# Fitting a nanobody to the strands of a WYL domain

A protein surface that mixes greasy and charged groups makes competing demands: a binder must cover the nonpolar patches without leaving nearby polar groups unpaired. The site on this WYL domain-containing protein from Paenibacillus posed that problem, with aromatic and aliphatic side chains lying beside arginines on its strands and loops. All structures and binding outcomes here were computed, and none was measured.

Target sequence: MEAWMQKYKGSMVELIYSDGAERFTKRVVRILSVHGSYVLAYCTERRAVRSFALGGILAYQPLRGRGA

Starting nanobody: QVQLQESGGGLVQPGGSLRLSCAASGLTSSIFAMGWFRQAPGKEREFVAMILRRVDFTDYADSVKGRFTISRDNGKNTVYLQMDSLKPEDTAVYYCAATSSISVDFYDPRDWDSWGQGTQVTVSS

Modelled complex:
Amino acid sequence: MEAWMQKYKGSMVELIYSDGAERFTKRVVRILSVHGSYVLAYCTERRAVRSFALGGILAYQPLRGRGA
Amino acid sequence: QVQLQESGGGLVQPGGSLRLSCAASGLTSSIFAMGWFRQAPGKEREFVAMILRRVDFTDYADSVKGRFTISRDNGKNTVYLQMDSLKPEDTAVYYCAATSSISVDFYDPRDWDSWGQGTQVTVSS
Repeated sequence: MEAWMQKYKGSMVELIYSDGAERFTKRVVRILSVHGSYVLAYCTERRAVRSFALGGILAYQPLRGRGA
Repeated sequence: QVQLQESGGGLVQPGGSLRLSCAASGLTSSIFAMGWFRQAPGKEREFVAMILRRVDFTDYADSVKGRFTISRDNGKNTVYLQMDSLKPEDTAVYYCAATSSISVDFYDPRDWDSWGQGTQVTVSS
């Protein structure tokens, strides 16, 4: 997971994220930096940077039609 | 547990400056991020600025960007908020906050685990 996030740093990606309350949300983010156990990413829905724990990311992929 | 103690609030004229300090104590090794929120009378608590403890990253609310600067002293577990070019709209109780979570919506007060008691900042002529 971490290596993939590093590969796609600067790219728009889709995440399926769990907040620990058994809720899953799809997030479209731009990966800004990768830090071992978390990433800092600009969240398009939030229009702000937030941190995402890698352990809470259930799925990840590049946006359709965009490559690394 | 983490305890936070703010200081540095006061009364200042428009265009003036203040520097707030927040000292963390207790289980400070668990802190991921520290930040500042503010609450004006009749309004919801709103995000002002944040800083990560171990990585050189900060963010600011648009309303304070370019006027406020957050900084930290890693050796003392203390964060500072330098507030320049103060406006009457900046009048509020300013709260220091900390979180040990590494999955954080920094703008959401609910994602912050620990809070100070607040320090009043009043900007009036």

Residues are numbered sequentially along each chain, without an antibody numbering scheme. Every swap was made in the binder, and each trial was built on and compared with the best design so far, called the reference.

## Trial 1

The swaps were V to G at position 55, F to I at 106 and D to T at 108. V55, in CDR2, had packed on target H35. In CDR3, F106 had covered target L40, V49, R50 and S51, while D108 grazed R46.

Predicted affinity was far lower, and no reliable pose emerged. Losing the broad aromatic ring was a plausible cause, though the swaps were not separated.

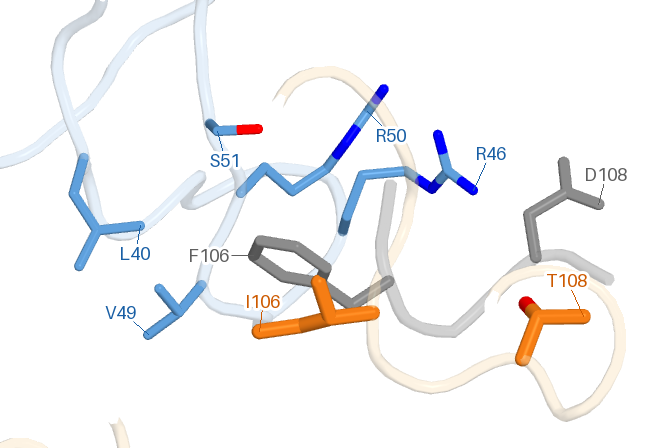
F to I at 106 and D to T at 108 near target L40, R46 and V49, with old side chains gray, new ones orange and target residues blue. Here and below, any dashes link polar atoms that lie close in one sampled model; the text counts only contacts that most of the models share.

## Trial 2

This trial changed L to I at position 52, F to L at 57, V to I at 104 and Y to F at 107. In CDR2, L52 and F57 had both touched target L40, and F57 also reached V49. In CDR3, V104 had hydrogen-bonded to the target's S51 backbone, and Y107 had rested on A48.

The modelled interface deteriorated severely, leaving no dependable pose. Every side chain stayed hydrophobic, which suggested that shape mattered too.

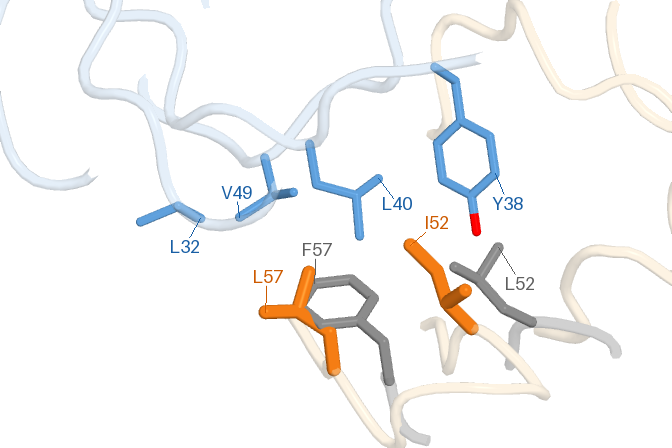
F to L at 57 and L to I at 52 near target Y38, L40 and V49.

## Trial 3

The sole swap was Y to R at position 107, where the tyrosine had packed on target A48.

Predicted binding was improved, and this design became the reference. R107 still lay against A48, as the hydrocarbon stem of arginine allows. The contacts did not explain the gain.

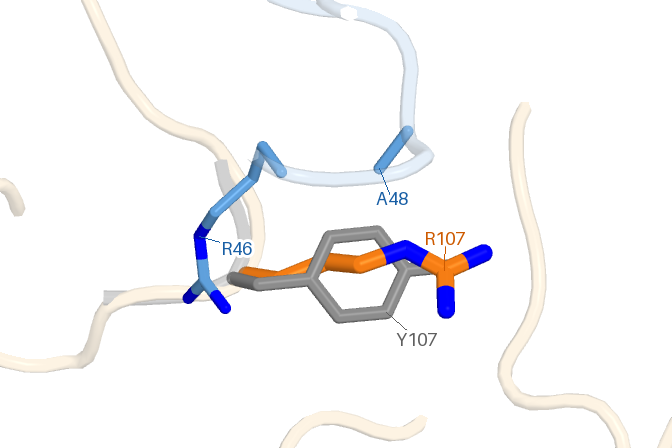
Y to R at 107 beside target R46 and A48.

## Trial 4

Next came V to A at position 104, whose backbone had paired with target S51.

Predicted binding was essentially unchanged, so the reference kept valine. Alanine preserved the hydrogen bonding, implying that the main chain did the work here.

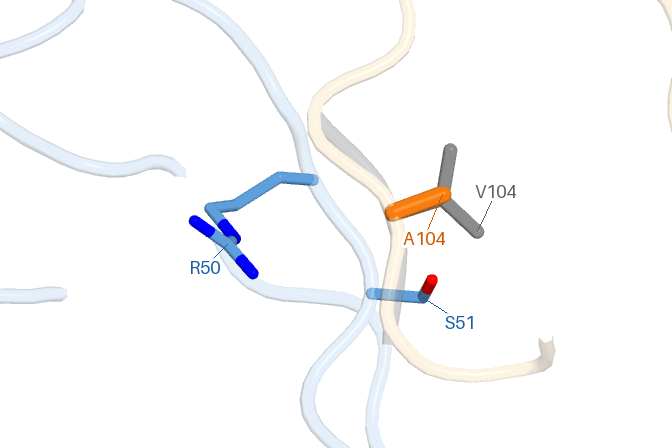
V to A at 104 beside target R50 and S51.

## Trial 5

The trial combined F to Y at position 32, L to R at 52 and S to T at 103. F32, in CDR1, had packed on target Y38 and S51, and L52 on L40. S103, in CDR3, had hydrogen-bonded to target Y17 and R50.

By the model, the variant was much less likely to bind, and its placement was uncertain. A charge against L40 may have been costly, but the added hydroxyl or methyl group could also have interfered.

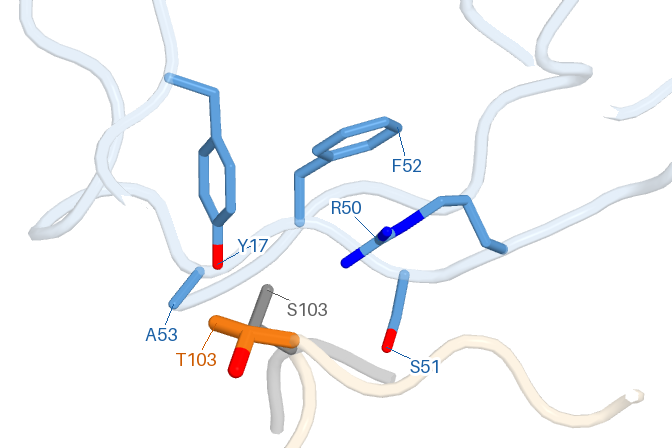
S to T at 103 near target Y17 and R50, overlaid on the earlier design's pose.

## Trial 6

The swap was V to K at position 104, the backbone partner of target S51.

It was predicted to diminish binding sharply, and no convincing pose remained. Lysine may have been too long for this spot, or repelled by target R50.

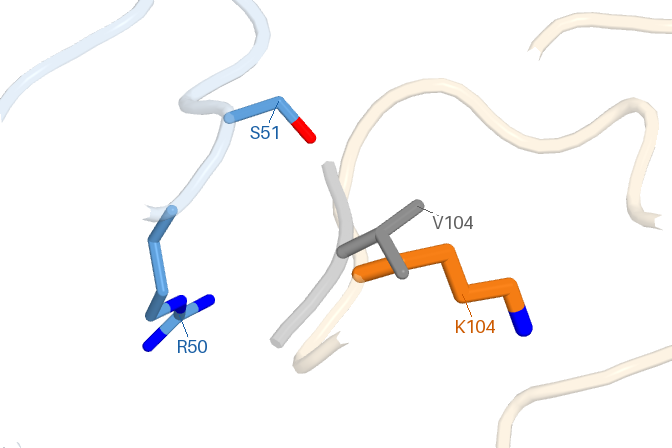
V to K at 104 beside target R50 and S51.

## Trial 7

The swaps were S to V at position 103, D to N at 105 and D to T at 108. S103 had hydrogen-bonded to target Y17 and R50. D105 had formed a salt bridge with target R46, which D108 only brushed.

Predicted affinity fell steeply, with no trustworthy pose. Together the swaps removed a hydroxyl and negative charges, probably leaving the target's arginines poorly matched.

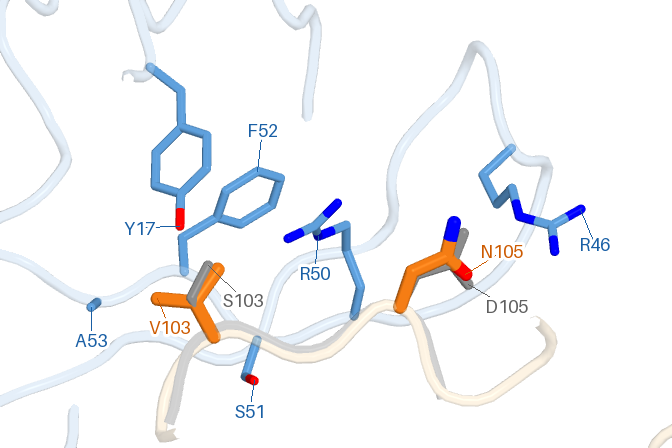
S to V at 103 and D to N at 105 near target Y17, R46 and R50, overlaid on the earlier design's pose.

## Trial 8

This trial changed I to P at position 102, S to A at 103 and R to E at 107. I102 had packed on target S37 and A53, with a backbone hydrogen bond to S51. S103 had bonded to target Y17 and R50, and R107 had touched A48.

Predicted binding was greatly reduced, and the model could not settle on a pose. Backbone constraint, the lost hydroxyl or the reversed charge could each have contributed.

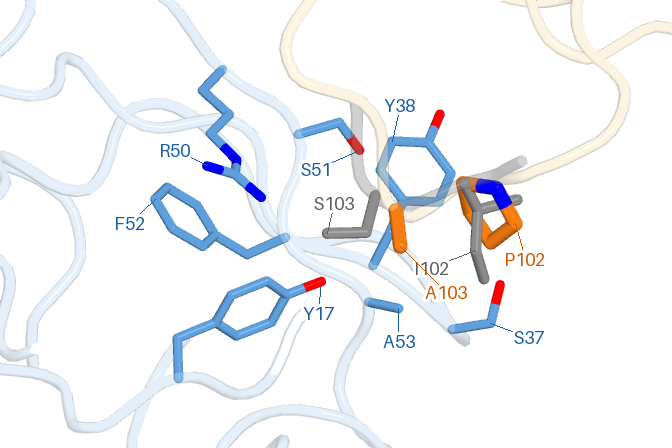
I to P at 102 and S to A at 103 near target Y17, S37, R50 and A53.

## Trial 9

The only swap was F to I at position 32, whose ring had lain against target Y38 and S51.

The modelled interface deteriorated badly, and no firm pose was found. A branched aliphatic group apparently could not replace the flat ring against Y38.

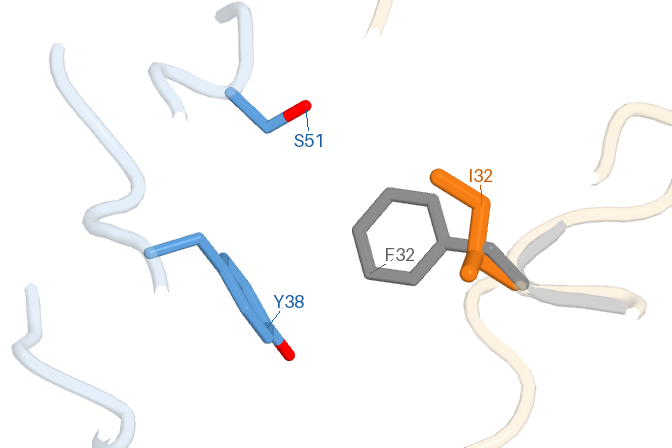
F to I at 32 near target Y38 and S51, overlaid on the earlier design's pose.

## Trial 10

The CDR3 swaps were I to L at position 102, V to H at 104, D to W at 105 and F to V at 106. The old residues had supplied, respectively, packing on target S37 and A53, pairing with S51, the R46 salt bridge and cover for L40 and V49.

The model judged binding far less likely and offered no credible pose. With so much of the loop altered, no single cause could be assigned.

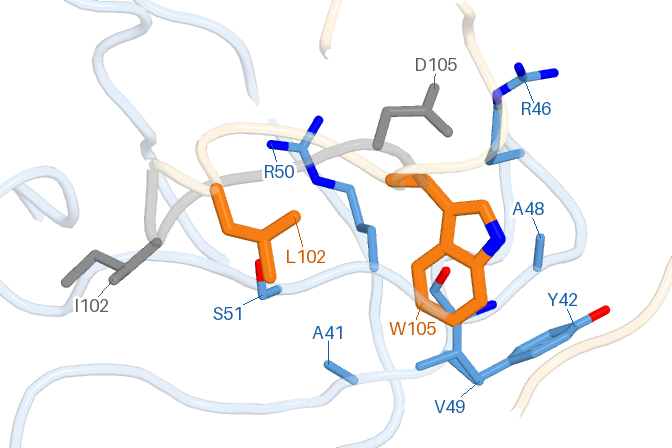
I to L at 102 and D to W at 105 near target R46, V49 and R50, overlaid on the earlier design's pose.

## Trial 11

The swaps were S to A at position 103, R to Q at 107 and R to D at 110. S103 had bonded to target Y17 and R50, R107 had packed on A48, and R110 had no lasting target contact.

Predicted affinity was lower. A103 only skimmed target Y17, S51 and A53, Q107 grazed A48, and D110 made no steady contact. D105 gained packing on target R50, but this apparently did not offset the lost hydrogen bonds and looser packing.

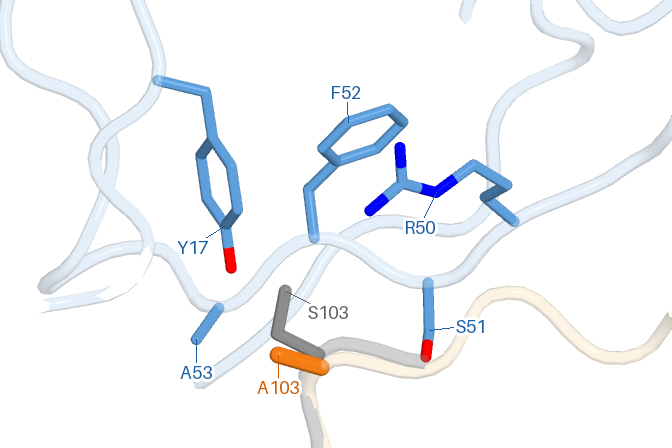
S to A at 103 near target Y17, R50 and A53.

## Trial 12

This trial combined I to V at position 102, S to D at 103, V to A at 104 and R to N at 110. I102 had packed on target S37 and A53, and both it and V104 had bonded to S51. S103 had engaged target Y17 and R50, while R110 lacked a steady partner.

The modelled interface improved, and all four swaps entered the reference. D103 formed a salt bridge with target R50, and both hydrogen-bonded to and packed on Y17. V102 touched target Y38 and A53, the S51 bonds survived, and N110 had no steady contact. The new charge pair was a likely contributor, though it was not tested alone.

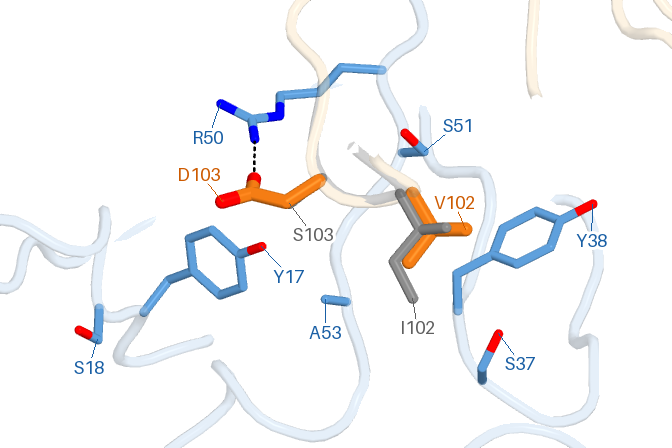
I to V at 102 and S to D at 103 near target Y17, Y38, R50 and A53.

## Trial 13

The swaps were S to D at position 29 in CDR1, and W to Y at 112 and D to K at 113 in CDR3. None of the old residues had touched the target consistently.

The set was predicted to boost binding and was carried forward. The new residues made no steady contacts either, although F106 regained packing on target V49 that it had shown earlier. Any effect was presumably indirect, perhaps through loop shape.

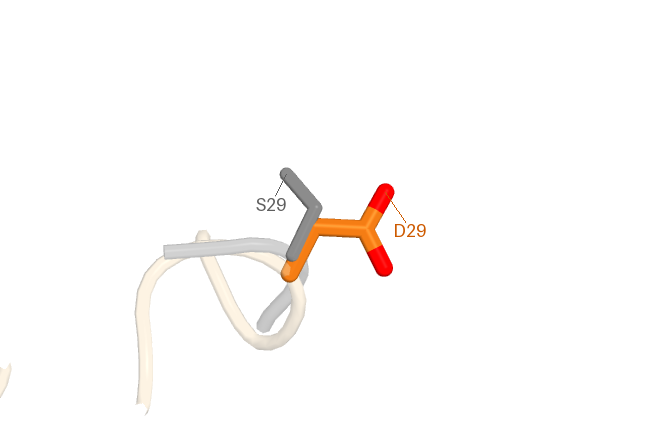
S to D at 29, with no target residue close enough to draw.

## Trial 14

This trial changed L to M at position 52, F to T at 106 and R to D at 107. L52 had touched target L40, F106 had spanned L40, V49, R50 and S51, and R107 had rested on A48.

Predicted binding dropped drastically, without a reliable pose. Small, polar threonine probably covered the hydrophobic patch poorly, although the other swaps may have shared the blame.

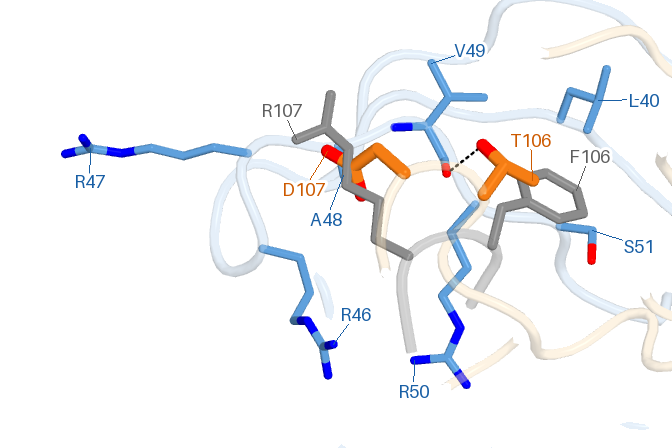
F to T at 106 and R to D at 107 near target L40, R46, A48 and V49.

## Trial 15

The single swap was A to K at position 104, which had paired with the backbone of target S51.

Binding became far less likely by the model, and the pose was unresolved. This echoed trial 6, again suggesting that a long, positive side chain did not suit the space beside target R50.

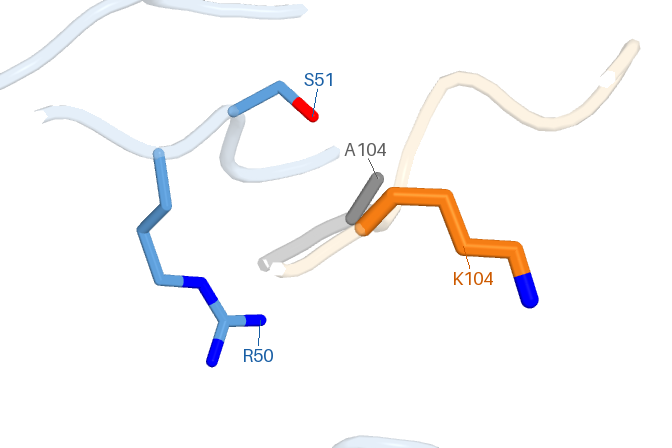
A to K at 104 beside target R50 and S51.

## Trial 16

The swaps were T to V at position 28, T to S at 58 and V to P at 102. Neither threonine had a steady target contact. V102 had packed on target Y38 and A53 and bonded to S51.

Predicted affinity was much lower. P102 kept the Y38 contact and the S51 bond but lost A53, while V28 and S58 made no steady contacts. Proline, also present in trial 8, may have strained the loop, but it was never isolated.

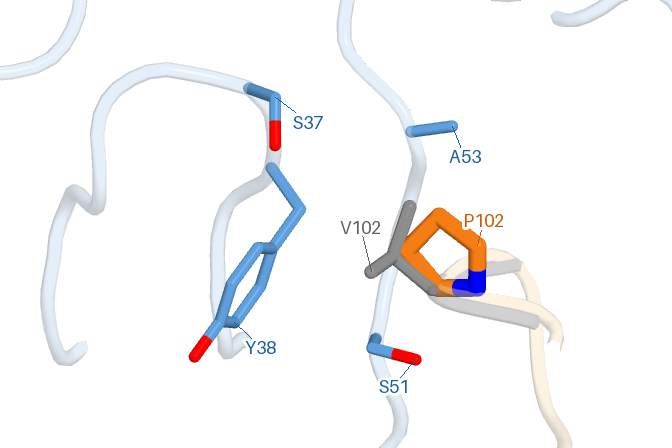
V to P at 102 near target Y38, S51 and A53.

## Trial 17

The swaps were F to L at position 32, L to Y at 52, D to E at 103 and A to Y at 104. F32 had packed on target Y38 and S51, and L52 on L40. D103 had engaged target Y17 and R50, and A104 had paired with S51.

The modelled interface deteriorated markedly, with no dependable pose. Losing the ring at 32 and adding bulk at 104 both resembled earlier setbacks, so glutamate could not be judged separately.

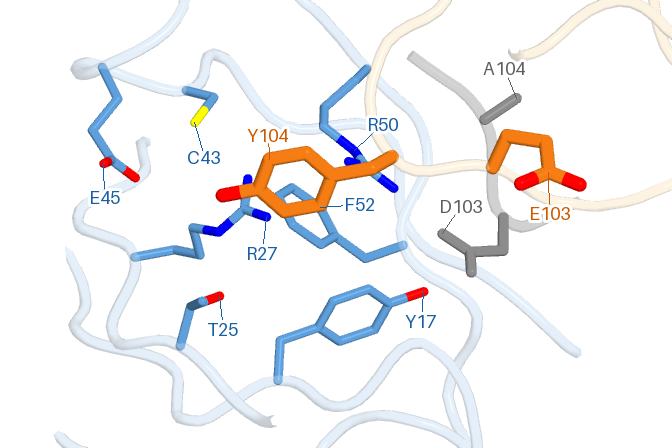
D to E at 103 and A to Y at 104 near target Y17, R27 and R50, overlaid on the earlier design's pose.

## What the predictions favored

The best design came from trial 13 and carried the swaps of trials 3, 12 and 13. Its predicted binding was far better than that of the start, and its interface was modelled with confidence.

Final nanobody: QVQLQESGGGLVQPGGSLRLSCAASGLTDSIFAMGWFRQAPGKEREFVAMILRRVDFTDYADSVKGRFTISRDNGKNTVYLQMDSLKPEDTAVYYCAATSSVDADFRDPNDYKSWGQGTQVTVSS

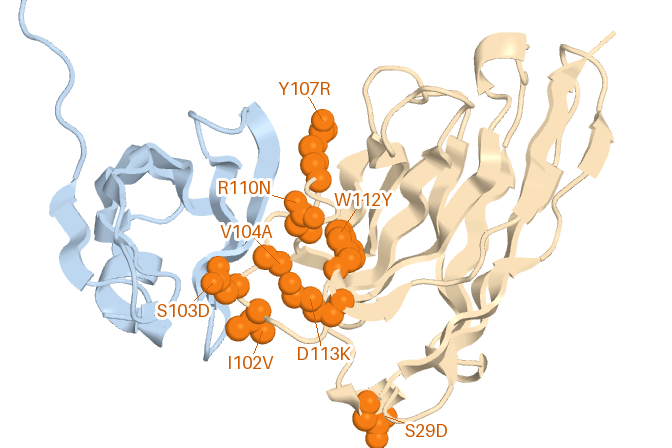
The final complex, with the target pale blue, the binder pale orange and side chains that differ from the start as orange spheres.

The predictions favored a CDR3 whose backbone bonded to target S51 through positions 102 and 104, with valine at 102 and a small side chain at 104. Aspartates at 103 and 105 matched target R50 and R46, and arginine outperformed tyrosine at 107, over target A48. Nonpolar packing completed the interface: binder F32 on target Y38, F106 and F57 on L40 and V49, L52 on L40, and V55 on H35.

The clearest changes to avoid, each tested alone, were lysine at 104 and isoleucine in place of the ring at 32. Proline at 102, a smaller residue at 106 and nonpolar residues at 103 were also disfavored, though only in combination with other swaps.